# An antibody Fv against a MoxR family ATPase

This site on a MoxR family ATPase posed a mixed chemical problem. Its helices placed hydrophobic side chains beside arginines, while its loops offered backbone groups for hydrogen bonding. A binder had to cover the nonpolar surface without leaving buried polar groups unpartnered.

Target sequence: MHDRGVDPHDLDALGVRVVAGADDVAAGNEAINEVRVTDEIVGYIMALADETRTSPSLVLGVSPRGSAMLLRTSKAAAWLAGRDFVTPDDVKALLGPTWGHRLILRPEVELEGGTSDSILAGLADRIPVPG

Starting Fv: VH: QVQLVQSGAEVKKPGASVKVSCKASGYTFTDFWINWVRQATGQGLEWMGGMNPGSGDTGYAQKFQGRVTMTTNTAISTAYMELSSLRSEDTAVYYCVREVDESYDGENIYPLDPWGQGTLVTVSS VL: QSVLTQPPSASGTPGQRVTISCSGSSSNFGSKSLSWYQQLPGTAPKLLIYSVNKRPSGVPDRFSGSKSGTSASLAIGGLQSEDEADYYCAALDISRDGAIVFGGGTRLTVL

Residues are numbered sequentially along each chain, not by an antibody convention. All structures and binding outcomes here were computed, not measured.

At the start, heavy-chain W33 and E99 packed against target R65, with E99 also forming a salt bridge. Heavy-chain Y110 lay against target S63 and P64, and light-chain L92 against target P64 and R65. Light-chain I94 covered target V42, M46, S67 and A68. Each round made swaps in the incumbent, the best design up to that point.

## The light-chain loops and the target's helices

In round 1, light-chain K32Y was introduced into CDR-L1, and predicted binding improved. Neither lysine nor tyrosine held a steady target contact, so the contacts did not explain the gain. Removing a positive charge near an arginine-rich site may have helped. The swap was carried forward.

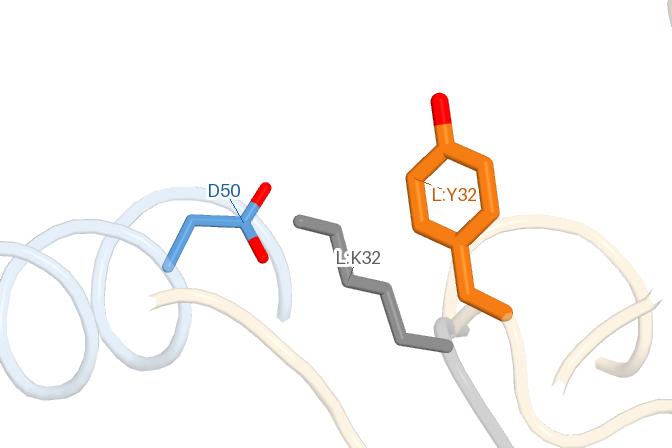
Light-chain K32Y is shown with target D50, with the old side chain gray, the new one orange and the target blue. The close-ups each come from a single predicted structure, whose polar contacts are dashed; the discussion ignores those that don't recur across predictions.

Round 2 paired light-chain L92F and I94T in CDR-L3, and of the two designs, the incumbent was by far the better predicted binder. L92 had rested against target P64 and R65, and I94 against target V42, I45, M46, S67 and A68. The variant could not be docked with confidence. A bulky ring might have crowded the site, or a hydroxyl might have suited the hydrophobic patch poorly, but the effects could not be separated.

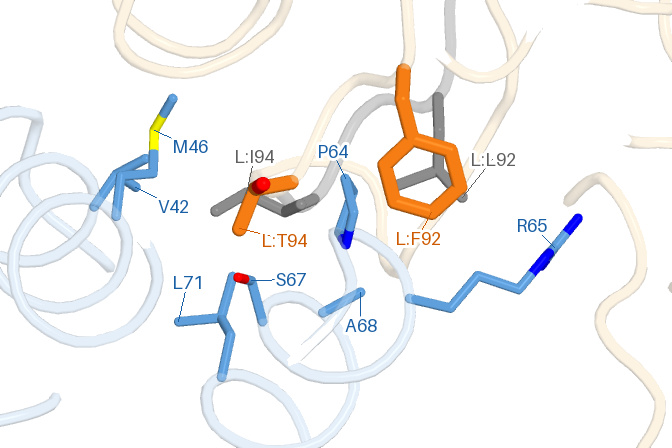
Light-chain L92F and I94T are shown with target V42, M46, P64, R65, S67, A68 and L71.

In round 3, the variant with heavy-chain S103Y and light-chain I94V was predicted to bind about as favorably as the incumbent. In CDR-H3, tyrosine only grazed target R53 and L60, as serine had. The shorter valine kept target M46 and S67 but lost V42, I45 and A68, and heavy-chain Y110 came away from target P64. The pair was tolerated despite thinner packing, but was not kept.

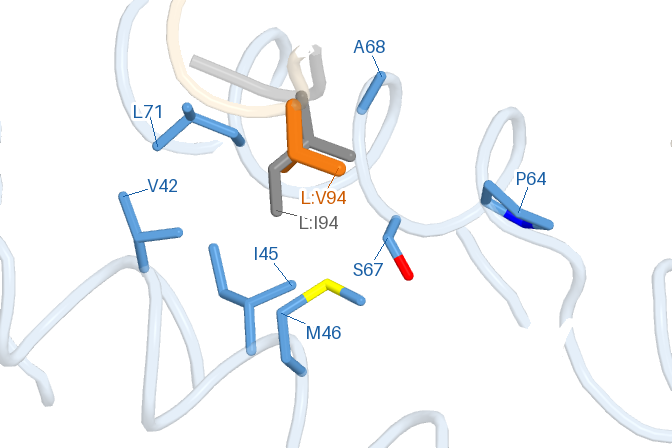
Light-chain I94V is shown with target V42, I45, M46, P64, S67, A68 and L71.

Light-chain G98K, in round 4, seemed highly unfavorable to predicted binding. The backbone of this CDR-L3 glycine had hydrogen-bonded to target R65, whereas the lysine variant had no reliable modelled placement. A long, positive side chain probably fitted badly beside the arginine, or the loop may have needed glycine's conformational freedom. G98 stayed.

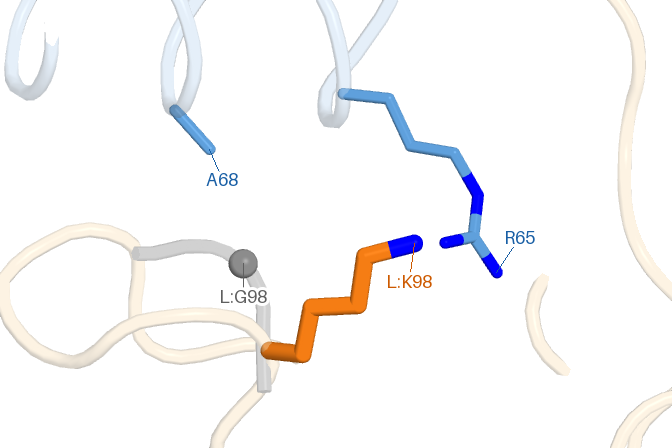
Light-chain G98K is shown with target R65 and A68.

## The heavy-chain loops

In round 5, the predicted affinity with heavy-chain E107D roughly equalled the incumbent's. This CDR-H3 glutamate had only brushed target R53, and the shorter aspartate made no steady contact. So marginal an interaction apparently contributed little, and E107 remained.

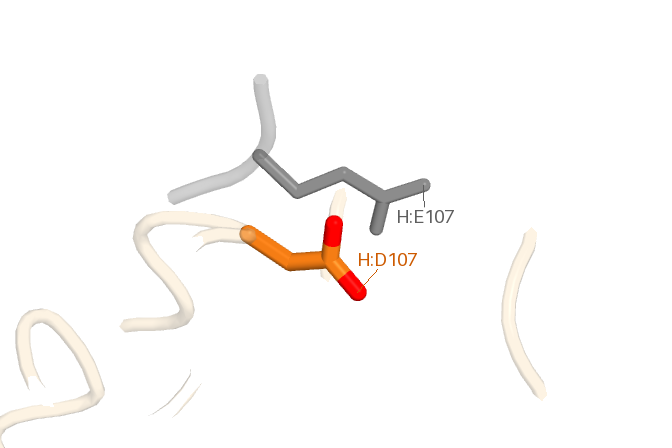
Heavy-chain E107D is shown with no target residue close enough to draw.

When round 6 introduced heavy-chain P111L, modelled binding improved. Neither residue at this CDR-H3 position steadily touched the target, but the pose shifted. Heavy-chain Y104 now packed against target V59 and L60, and heavy-chain D105 formed a backbone-to-backbone hydrogen bond with target V59, while heavy-chain Y110 lost its packing on target P64. Releasing proline's backbone constraint plausibly let CDR-H3 settle along the target loop. This variant became the incumbent.

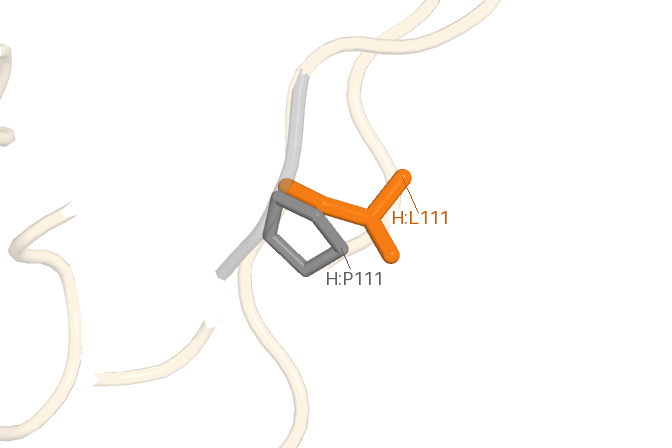
Heavy-chain P111L is shown with no target residue near enough to include.

Round 7 tried heavy-chain D105E, and the better predicted binder was the incumbent. Aspartate had combined its backbone bond to target V59 with a salt bridge to target R106; glutamate held neither. Heavy-chain S103 also lost a backbone bond to target G61, and heavy-chain Y104 left target V59. Since the charge was unchanged, the extra methylene probably disturbed the geometry of this stretch. D105 stayed.

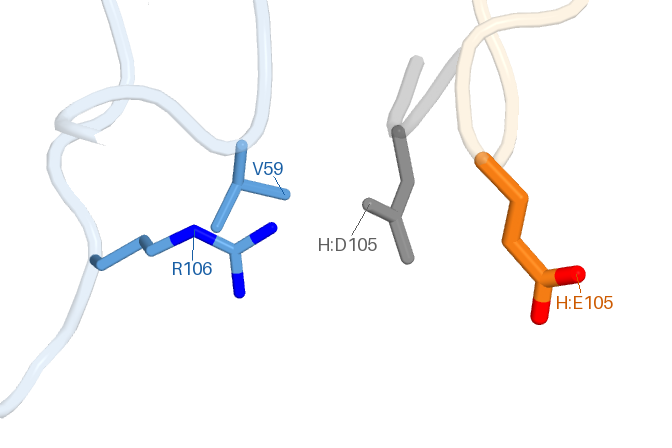
Heavy-chain D105E is shown with target V59 and R106.

In round 8, the variant with heavy-chain D57R and N108G was predicted to bind more favorably than the incumbent. In CDR-H2, D57 had lacked a steady contact, whereas arginine reached target M69, whose nonpolar side chain could suit arginine's long aliphatic stem. In CDR-H3, glycine gave up asparagine's glancing contact with target R53. Heavy-chain S103 gained packing on target G61 and a hydrogen bond to its backbone. Both swaps were carried forward, though neither could be credited alone.

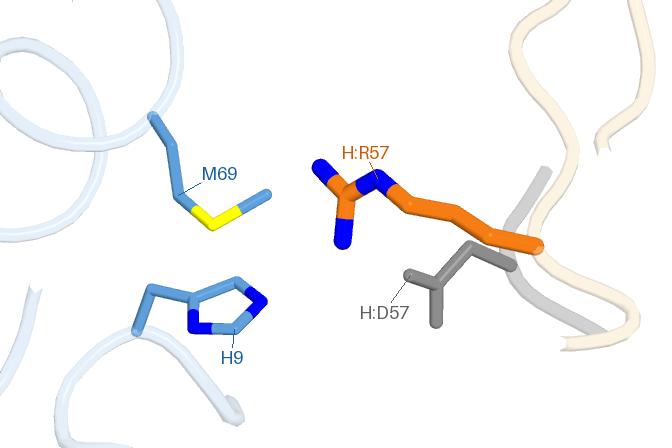
Heavy-chain D57R is shown with target H9 and M69.

## The surface around target M46 and P64

In round 9, light-chain S31T with L92P appeared strongly unfavorable to predicted binding. In CDR-L1, position 31 traded packing on target M46 for a hydrogen bond to target D50. Proline at 92 kept target P64 but lost R65, and light-chain G98 lost its backbone bond to that arginine. Proline may have distorted CDR-L3, although threonine could have shared the blame. Neither was kept.

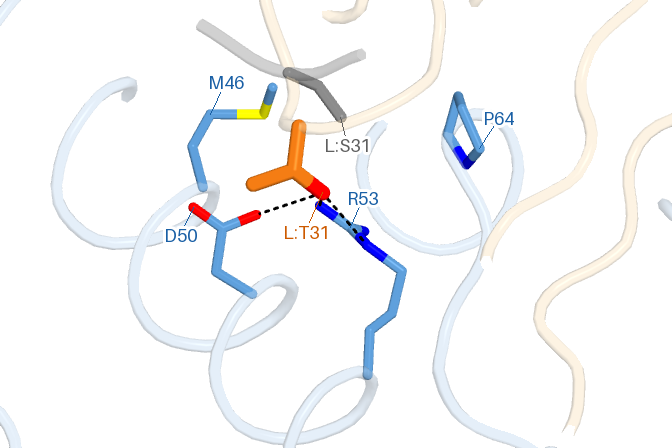
Light-chain S31T is shown with target M46, D50, R53 and P64.

With light-chain I94L in round 10, predicted affinity trailed the incumbent's by a wide margin. Isoleucine had spanned target V42, M46, S67, A68 and L71; leucine lost V42 and L71. Lost contact alone was an incomplete explanation, since valine had also shed contacts in round 3, albeit in an earlier design with a second swap. The patch may prefer a nonpolar side chain branched at the beta carbon, as isoleucine and valine are. I94 stayed.

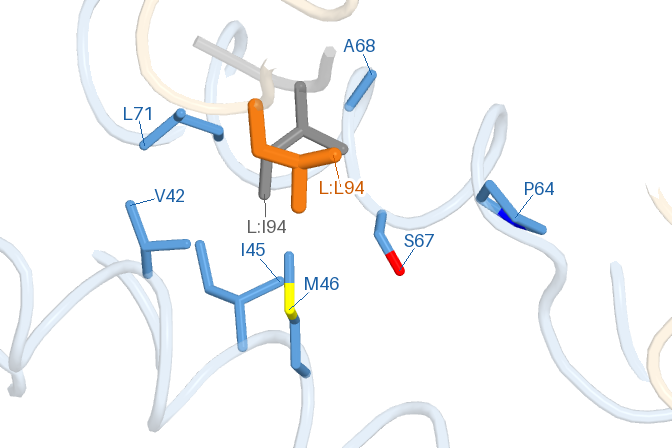
Light-chain I94L is shown with target V42, I45, M46, P64, S67, A68 and L71.

When round 11 introduced light-chain S31V and L92Q, computed binding declined sharply. Valine lost serine's contact with target M46, and glutamine kept target P64 but not R65. Heavy-chain D101 lost hydrogen bonds to target S63 and the R65 backbone, and heavy-chain S103 stopped packing on target G61. A polar amide may have replaced leucine poorly, but valine's role remained unresolved. The pair was dropped.

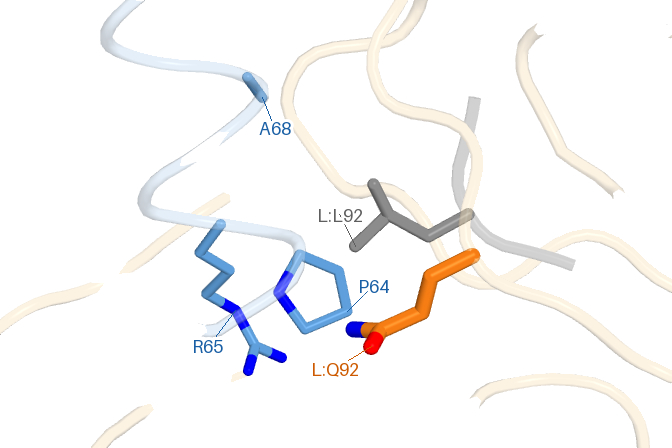
Light-chain L92Q is shown with target P64, R65 and A68.

Round 12 combined heavy-chain Y110P with light-chain S27G, and the incumbent was much the better predicted binder. Y110 had only skimmed target P64, and S27, in CDR-L1, target V42 and M46. Neither replacement held a steady contact, and the pose moved. Heavy-chain D101 lost its bond to the target R65 backbone, while heavy-chain S103 lost packing on target R53 and its backbone-to-backbone bond with target G61. Altered loop conformation seemed a likelier cause than the faint contacts removed, though neither swap was isolated. Both were dropped.

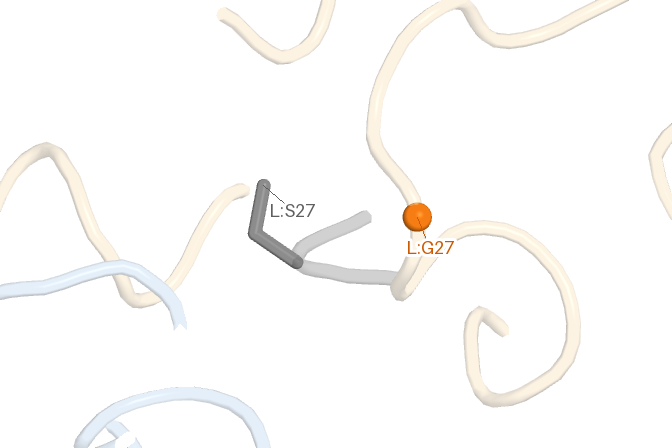
Light-chain S27G is shown with the old binder laid onto the new pose and no target residue close enough to draw.

In round 13, the light-chain Y32T variant was predicted to bind less favorably than the incumbent. By this stage Y32 packed against target R53 and P64, surfaces well suited to an aromatic ring, while the smaller threonine made no steady contact. Heavy-chain Y104 also left target L60, and heavy-chain D105 lost its backbone bond to target V59, suggesting that the ring helped support CDR-H3. Y32 stayed.

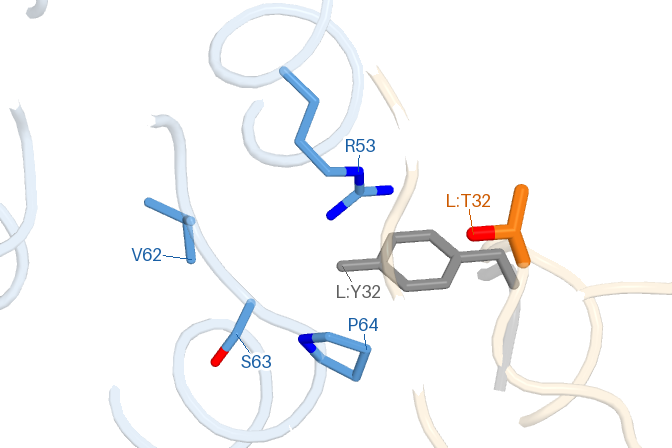
Light-chain Y32T is shown with target R53, V62, S63 and P64.

Light-chain S31A, in round 14, seemed inconsequential for predicted binding. Serine's packing on target M46 gave way to light touches on target M46, R53 and P64. Heavy-chain S103 lost packing on target G61, and heavy-chain R57 came near the like-charged target R72. The serine hydroxyl appeared dispensable, but alanine offered no advantage and was not kept.

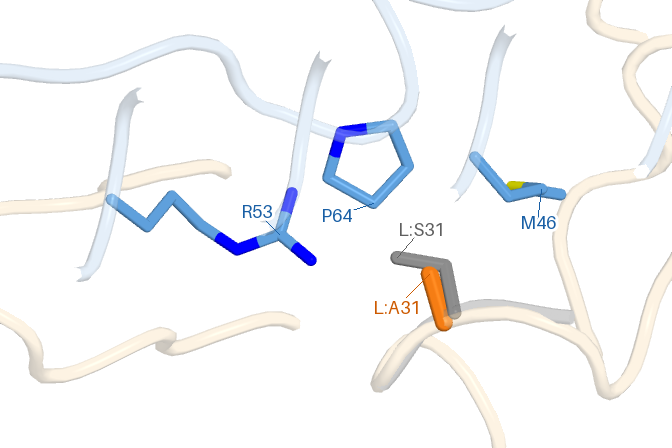
Light-chain S31A is shown with target M46, R53 and P64.

## The complete interface

The best design was the round 8 variant, carrying light-chain K32Y and heavy-chain P111L, D57R and N108G. It had a confidently modelled interface and was predicted to bind far better than the starting Fv.

Final sequence: VH: QVQLVQSGAEVKKPGASVKVSCKASGYTFTDFWINWVRQATGQGLEWMGGMNPGSGRTGYAQKFQGRVTMTTNTAISTAYMELSSLRSEDTAVYYCVREVDESYDGEGIYLLDPWGQGTLVTVSS VL: QSVLTQPPSASGTPGQRVTISCSGSSSNFGSYSLSWYQQLPGTAPKLLIYSVNKRPSGVPDRFSGSKSGTSASLAIGGLQSEDEADYYCAALDISRDGAIVFGGGTRLTVL

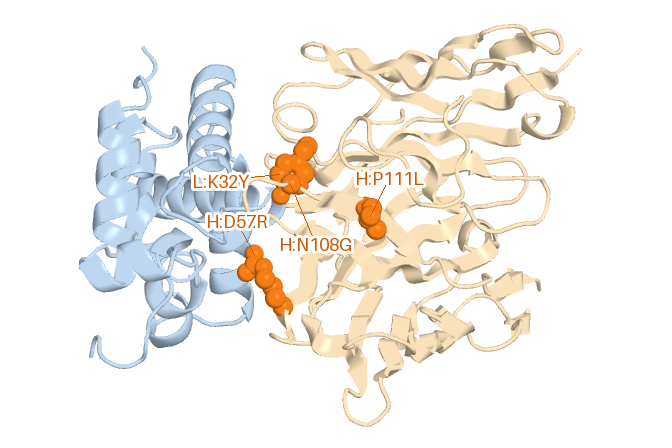
The final complex is shown with the target pale blue, the binder pale orange and side chains that differ from the start as orange spheres.

## What this target asks of a binder

The predictions favored surrounding target R65 with packing from heavy-chain W33 and light-chain L92, a salt bridge from heavy-chain E99, and hydrogen bonds from heavy-chain D101 and the light-chain G98 backbone. They favored isoleucine at light-chain 94 for the target's V42, M46 and L71 patch, and an aromatic ring at light-chain 32 against target R53 and P64. Small serine or alanine sufficed at light-chain 31.

Along target V59 to G61, the favored arrangement used backbone pairing by heavy-chain S103 and D105 and packing by Y104, with aspartate's short reach to target R106. Leucine was preferred to proline at heavy-chain 111, and heavy-chain R57 and G108 were favored as a pair.

The models argued against light-chain G98K, I94L and Y32T and heavy-chain D105E. Replacing light-chain L92 or placing proline at heavy-chain 110 also looked risky, although those changes were only tested alongside other swaps.